Designing a minibinder against a DUF3800 domain

The site on this DUF3800 domain-containing protein from Bacillota poses a problem of mixed chemistry. Its mostly helical surface sets hydrophobic side chains among acids, lysines and asparagines, so a binder has to cover the oily parts without stranding the polar groups beside them.

Target sequence: MILFVDETECEDYFIVAGLLTVSKSMTDMTYKRFKKKIKTMKLSEKTKQQIFLEFKGVLLDRHYQKIKIKMLKELNDMKYNVYFASYIKKDKSFKQEDKEKQYIFLLSKIVNSIDQDISIIFDTFNKPDFEDNIINTIKLHSNVLSIIPCDSRNEPGLQFVDNLCSVIRLNKSKKENDFYSLIENNIIEV

Starting binder sequence: RRRLTFRFDNENFTFADFLREFSQFLRENGVSEEKIEQFERSFRRGFPDADDDDIEFFRDFMELFA

The structures and binding outcomes here are computational estimates, and none has been measured. Each trial mutates the working design, meaning the best binder so far. Binder residues run from 1 to 66, and every residue mentioned with a higher number belongs to the target.

Trial 1 makes F22V, L26A, F39I and A50E. The binder's Phe22, Leu26 and Phe39 converge on target Leu140, Phe39 also meets Thr137, and Ala50 grazes Glu97. Compared with the working design, these mutations produce much looser predicted binding. No reliable pose emerges. Shrinking the side chains around Leu140 probably strips away its hydrophobic cover, and Glu50 may repel Glu97.

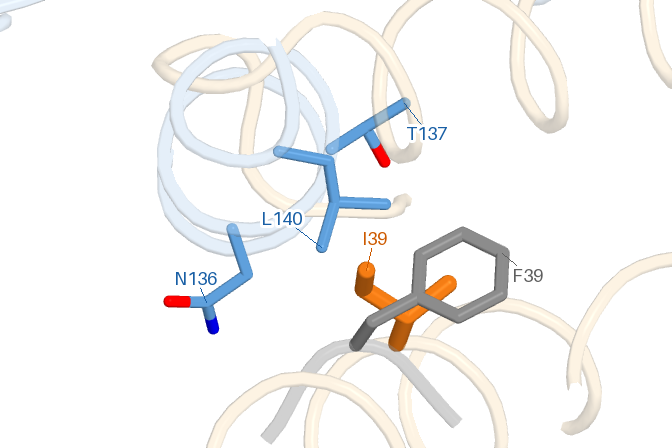
F39I overlaid on the earlier pose near Asn136, Thr137 and Leu140, with the old side chain gray, the new one orange and target residues blue. The close-ups each come from a single predicted structure, whose polar contacts are dashed; the text follows the consensus of the predictions, so the two can differ.

Trial 2 makes F25Y, Q38D, D49G and F61L. Phe25 has no steady partner, Gln38 hydrogen-bonds to target Lys139, Asp49 sits near the like-charged Glu97, and Phe61 lies against Phe105 and Thr137. Basically, the set pushes predicted binding downward. Asp38 gains a salt bridge to Lys139 and a backbone hydrogen bond with Asn136, but Leu61 no longer reaches Phe105, and Leu64 loses its backbone hydrogen bond with Asn112. No single mutation can be blamed.

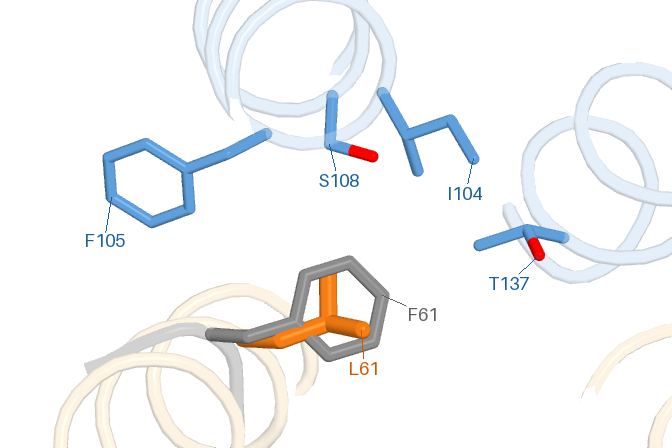
F61L beside target Phe105 and Thr137.

Trial 3 makes D60N, F61L and L64S in the third helix. All three old residues touch target Phe105. Phe61 also meets Thr137, while Leu64 rests on Ser108 and Lys109 and has that backbone bond with Asn112. The variant's modelled interaction gains strength over the working design, and all three mutations are carried forward. Ser64 keeps the leucine's contacts and adds a hydrogen bond to Ser108, while Leu61 holds only Thr137. Elsewhere, Arg1 and the Ala66 backbone hydrogen-bond with Asn112, and Glu56 pairs with Lys90. A small hydroxyl may suit this polar edge better than leucine, though the credit is shared.

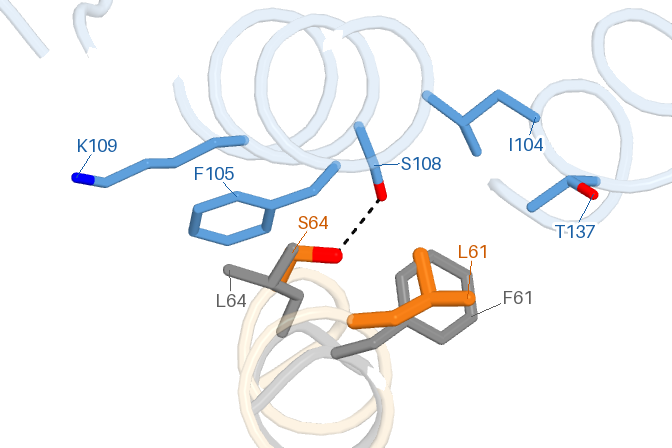
L64S and F61L near target Phe105, Ser108, Lys109 and Thr137.

Trial 4 makes F47Q, S64L, F65L and A66N. Phe47, in a loop, spreads across target Glu97, Glu100, Lys101, Ile104 and Asn133. Ser64 bonds to Ser108, Phe65 covers Leu140 and His141, and Ala66 has its backbone bond with Asn112. Relative to the working design, the mutations produce far looser computed binding. The complex cannot be placed with confidence, plausibly because two broad aromatic contacts and the serine hydroxyl go at once.

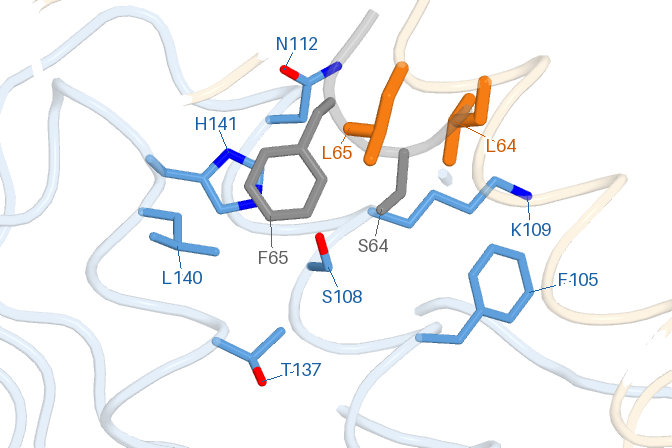
S64L and F65L overlaid on the earlier pose near Ser108, Leu140 and His141.

Trial 5 makes R45K, D49N and F65W. Arg45 leans on target Asp129, Asp49 is close to Glu97, and Phe65 sits on Leu140 and His141. Together they push predicted binding sharply downward. Yet Lys45 forms a salt bridge with Asp129, and Trp65 adds contact with Thr137 and a hydrogen bond to His141. Arg1 loses its bond to the Asn112 backbone, but the contacts do not explain so large a drop.

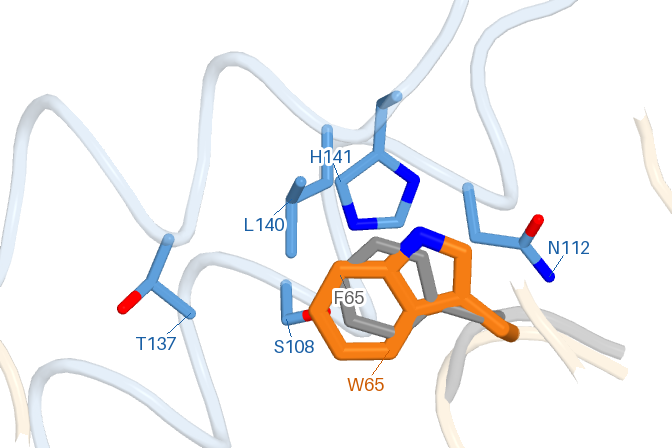
F65W beside target Thr137, Leu140 and His141.

Trial 6 makes R1K, K35Q and N60D. Arg1 hydrogen-bonds to the side chain and backbone of target Asn112, Lys35 brushes Lys139 and Leu140, and Asn60 touches Phe105. The variant's predicted interaction loses strength against the working design. Lys1 finds no steady partner, while positions 35 and 60 keep their contacts. The lost arginine bonds may matter, as may returning a charge to the side of Phe105.

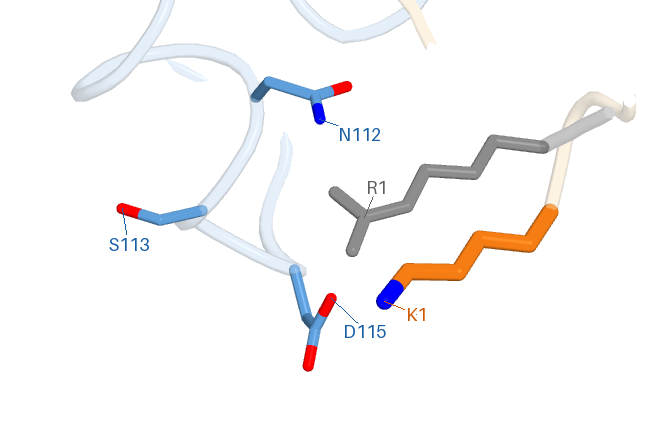
R1K near target Asn112, Ser113 and Asp115.

Trial 7 makes K35W, R45L, F57Y and F65M. Lys35 skims target Lys139 and Leu140, Arg45 touches Asp129, Phe57 rests on Lys101 and Phe105, and Phe65 covers Leu140 and His141. Against the working design, the mutations produce much looser modelled binding. There is no dependable pose to inspect. Leucine cannot complement an aspartate's charge, and methionine lacks a flat ring, so either could contribute.

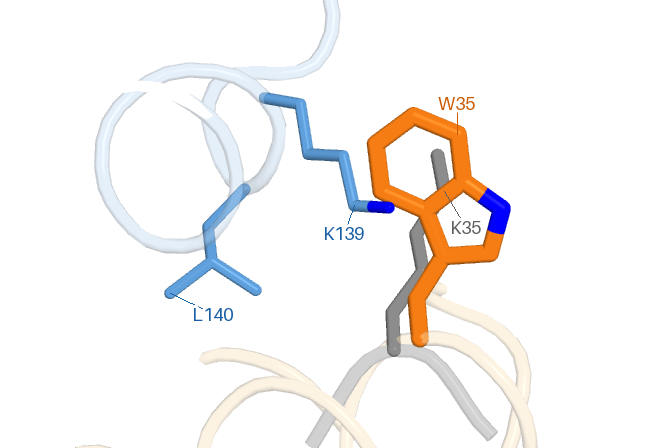
K35W overlaid on the earlier pose near Lys139 and Leu140.

Trial 8 makes L26M, F39M and N60I. Leu26 and Phe39 share target Leu140, with Phe39 also on Thr137, and Asn60 adjoins Phe105. Basically, these push computed binding steeply downward. The binder's placement becomes uncertain. Every replacement is hydrophobic, which suggests that shape matters as well as oiliness.

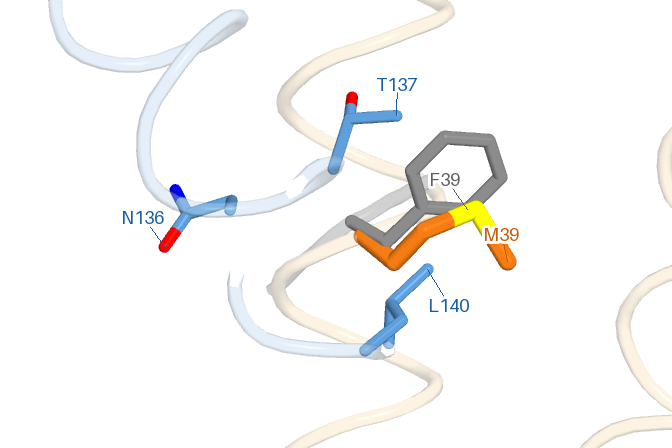
F39M overlaid on the earlier pose near Thr137 and Leu140.

Trial 9 makes F22V, F39I, E56R and F57Q. Phe22 and Phe39 contact target Leu140, Glu56 pairs with Lys90, and Phe57 lies on Lys101 and Phe105. The predicted interaction loses a great deal of strength against the working design. No convincing complex forms. Likely costs are thinner packing on both Leu140 and Phe105, and a positive charge facing Lys90.

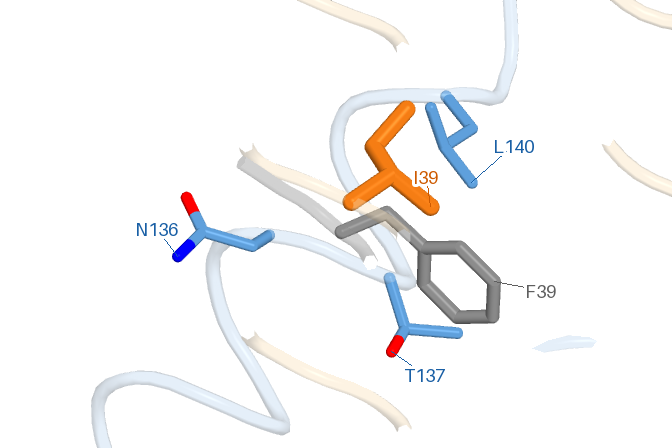
F39I overlaid on the earlier pose near Asn136, Thr137 and Leu140.

Trial 10 makes R1W, K35G and E56R. Arg1 bonds to target Asn112, Lys35 is at the fringe of Lys139 and Leu140, and Glu56 has its salt bridge to Lys90. Compared with the working design, they produce far looser predicted binding. The pose is unresolved. The charge reversal is again a suspect, and glycine may destabilize the second helix.

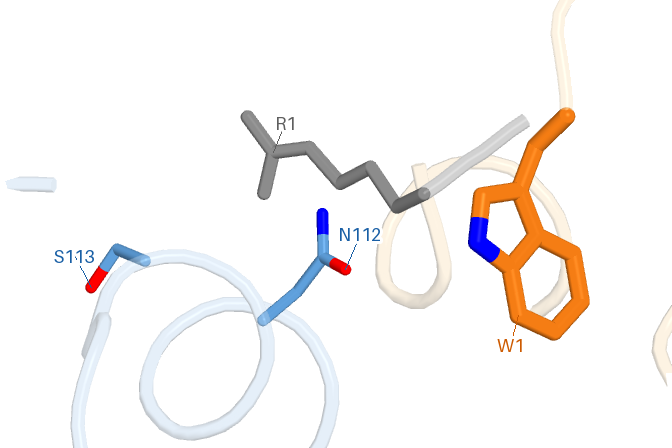
R1W overlaid on the earlier pose near Asn112 and Ser113.

Trial 11 makes F22Q, F57M and A66L. Phe22 touches target Leu140, Phe57 meets Lys101 and Phe105, and the Ala66 backbone bonds with Asn112. The combination pushes modelled binding far downward. It yields no trustworthy pose. Losing both rings may weaken the binder's own core along with its hydrophobic contacts to the target.

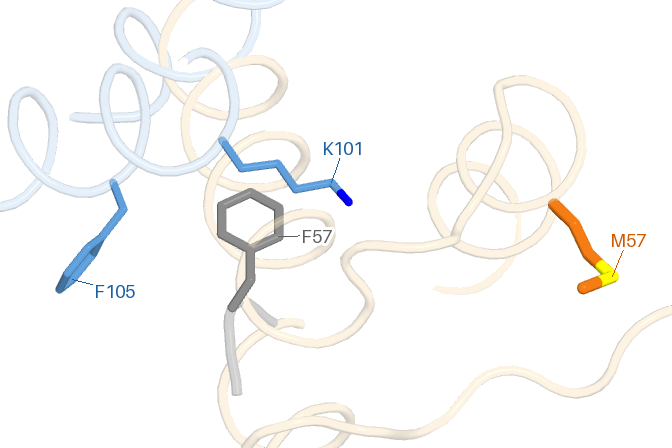
F57M overlaid on the earlier pose near Lys101 and Phe105.

Trial 12 makes L26R, F39N and E56Q. Leu26 and Phe39 enclose target Leu140, Phe39 also reaches Thr137, and Glu56 pairs with Lys90. This variant's computed interaction is much weaker than the working design's. No settled pose appears. Arginine and asparagine are probably poor partners for a leucine, which offers them no hydrogen bonds, and Gln56 cannot form a salt bridge.

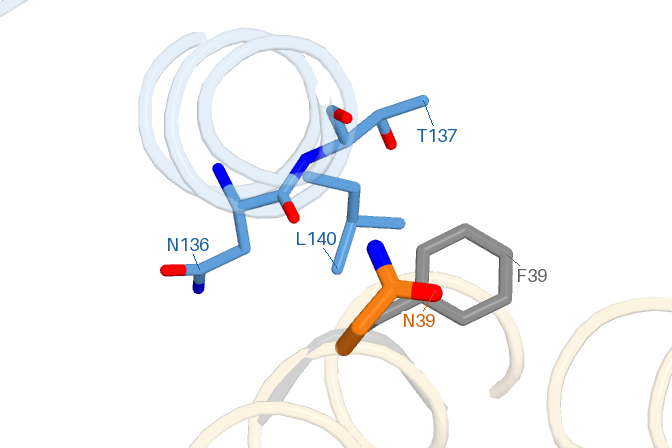
F39N overlaid on the earlier pose near Thr137 and Leu140.

Trial 13 makes Q38D, G46Q, D51G and D52S. Gln38 hydrogen-bonds to target Lys139, Gly46 only grazes Asp129 and Asn133, and the loop residues Asp51 and Asp52 have no steady partners. Compared with the working design, the mutations produce tighter predicted binding, and all four are carried forward. Gln46 lies against Phe130 and Asn133 and hydrogen-bonds to Glu100 and the Phe130 backbone. Asp38 pairs with Lys139 and forms a backbone bond with Asn136, while Ser42 gains contact with Asn133. Arg1 loses its bonds to Asn112, so those appear dispensable here. Since Q38D also featured in the setback of trial 2, glutamine filling the space beside glycine is an attractive explanation, but it is not isolated.

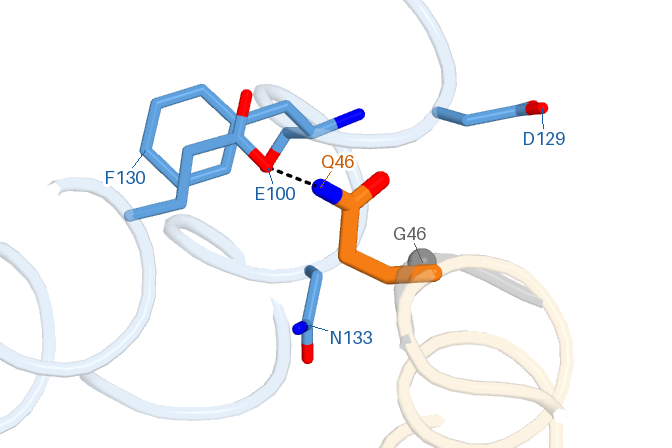
G46Q among target Glu100, Asp129, Phe130 and Asn133.

Trial 14 makes K35H, R45Y, F65H and A66W. Lys35 brushes target Lys139 and Leu140, Arg45 now has a salt bridge to Asp129, Phe65 covers Leu140 and His141, and the Ala66 backbone bonds with Asn112. Basically, the set pushes predicted binding strongly downward. Tyr45 touches Asp129 without pairing charges. His65 shifts to Phe105, Ser108 and Lys109, while Trp66 takes over Leu140 and His141. Phe47 leaves Glu100 and Ile104, and Asp54 nears the like-charged Glu97. The rearranged tail may be pulling the interface out of alignment.

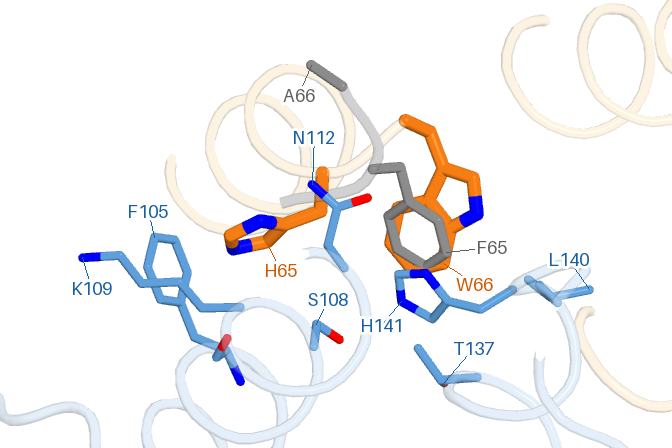
F65H and A66W near target Phe105, Ser108, Leu140 and His141.

Trial 15 makes F39W, S42D and A66V. Phe39 sits on target Thr137 and Leu140, Ser42 touches Asp132 and Asn133 and hydrogen-bonds to Asn136, and Ala66 has its backbone bond with Asn112. The modelled interaction loses strength against the working design. Trp39 adds a hydrogen bond to Thr137 and contact with Asn136, and the bonds at positions 42 and 66 survive. However, Asp38 loses its salt bridge and backbone bond. The larger ring may crowd it out, and Asp42 may repel Asp132.

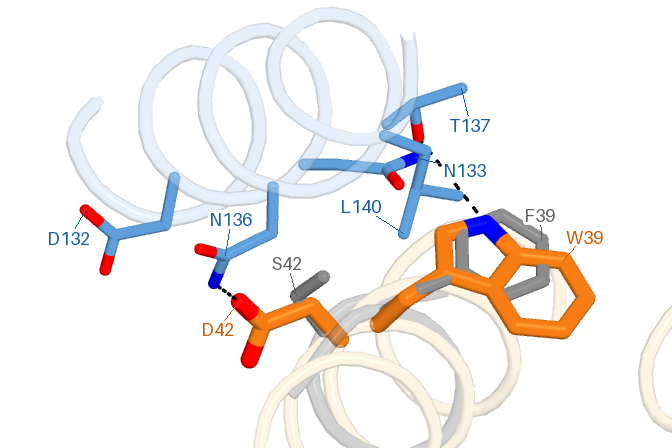
S42D and F39W near target Asp132, Asn136, Thr137 and Leu140.

Trial 16 makes K35A, N60D and S64L. Lys35 skims target Lys139 and Leu140, Asn60 touches Phe105, and Ser64 hydrogen-bonds to Ser108. Relative to the working design, they produce much looser computed binding. Leu64 occupies the same spot without that bond, and Asp60 stays on Phe105. Phe47 loses Glu100, Leu61 loses Thr137, and Ala66 releases Asn112. This partial reversal of trial 3 supports the Asn60 and Ser64 pair, although K35A clouds the comparison.

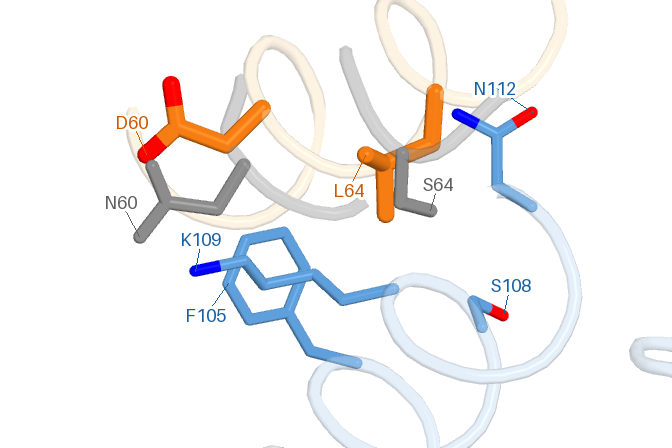
S64L and N60D near target Phe105, Ser108, Lys109 and Asn112.

Trial 17 makes K35I, R45W, F47M and L61K. Lys35 borders target Lys139 and Leu140, Arg45 pairs with Asp129, Phe47 spans Glu97, Glu100, Lys101 and Ile104, and Leu61 meets Thr137. The mutations push predicted binding steeply downward. No pose can be relied on. Removing a salt bridge and a broad ring while putting a charge into a packed position could all contribute.

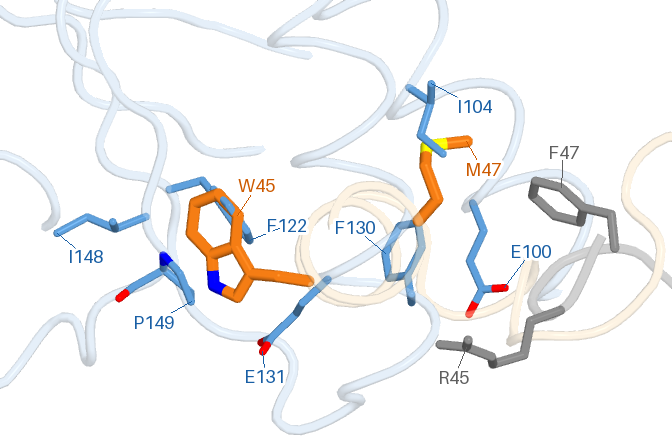
F47M and R45W overlaid on the earlier pose near Glu100, Ile104 and Phe130.

Trial 18 makes K35T, F47L, F57I and F65R. Lys35 grazes target Lys139 and Leu140, Phe47 covers the patch around Ile104, Phe57 rests on Lys101 and Phe105, and Phe65 lies on Leu140 and His141. The expected interaction loses much of its strength against the working design. The binder has no well-defined placement, probably because so much aromatic surface disappears together.

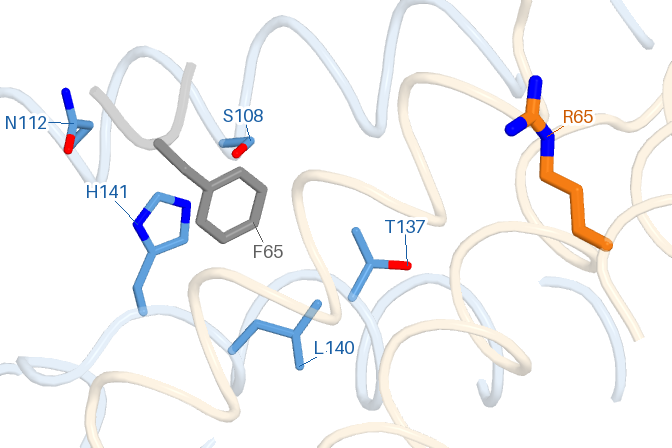
F65R overlaid on the earlier pose near Thr137, Leu140 and His141.

The best design overall comes from trial 13 and carries Q38D, G46Q, D51G, D52S, D60N, F61L and L64S. Its modelled interface is confident, and its predicted binding is far better than that of the starting binder.

Final binder sequence: RRRLTFRFDNENFTFADFLREFSQFLRENGVSEEKIEDFERSFRRQFPDAGSDDIEFFRNLMESFA

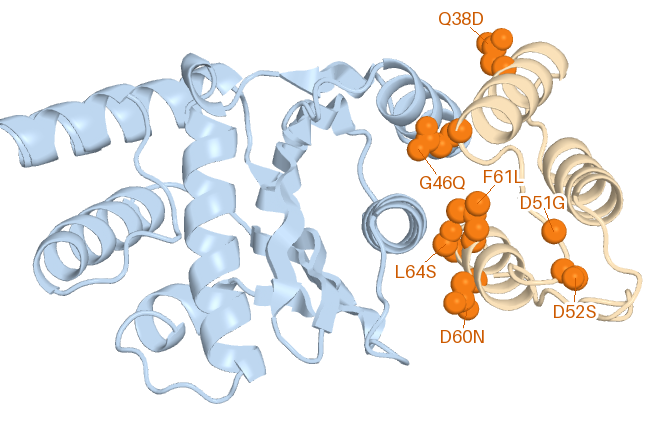
The whole final complex, with the target pale blue, the binder pale orange and side chains that differ from the start as orange spheres.

The predictions favor hydrophobic cover over two regions of this target. The binder's Phe22, Leu26, Phe39 and Phe65 gather around target Leu140, with Leu61 on neighboring Thr137. Phe47 and Phe57 cover the stretch containing Lys101, Ile104 and Phe105. Every variant altering position 22, 26, 39, 47, 57 or 65 fares worse, though always with other mutations present.

Around these regions, the predictions favor matched polar groups. Acids at binder positions 38, 54 and 56 face target Lys139, Lys101 and Lys90, and Arg45 faces Asp129. Small hydroxyls at 42 and 64 bond to Asn136 and Ser108, a glutamine at 46 reaches Glu100 and the Phe130 backbone, and a neutral amide at 60 sits beside Phe105. They disfavor shrinking or polarizing the cluster on Leu140, placing like charges near Lys90 or Asp132, and adding bulk at positions 39 and 64 to 66, even when the larger side chain makes a new hydrogen bond.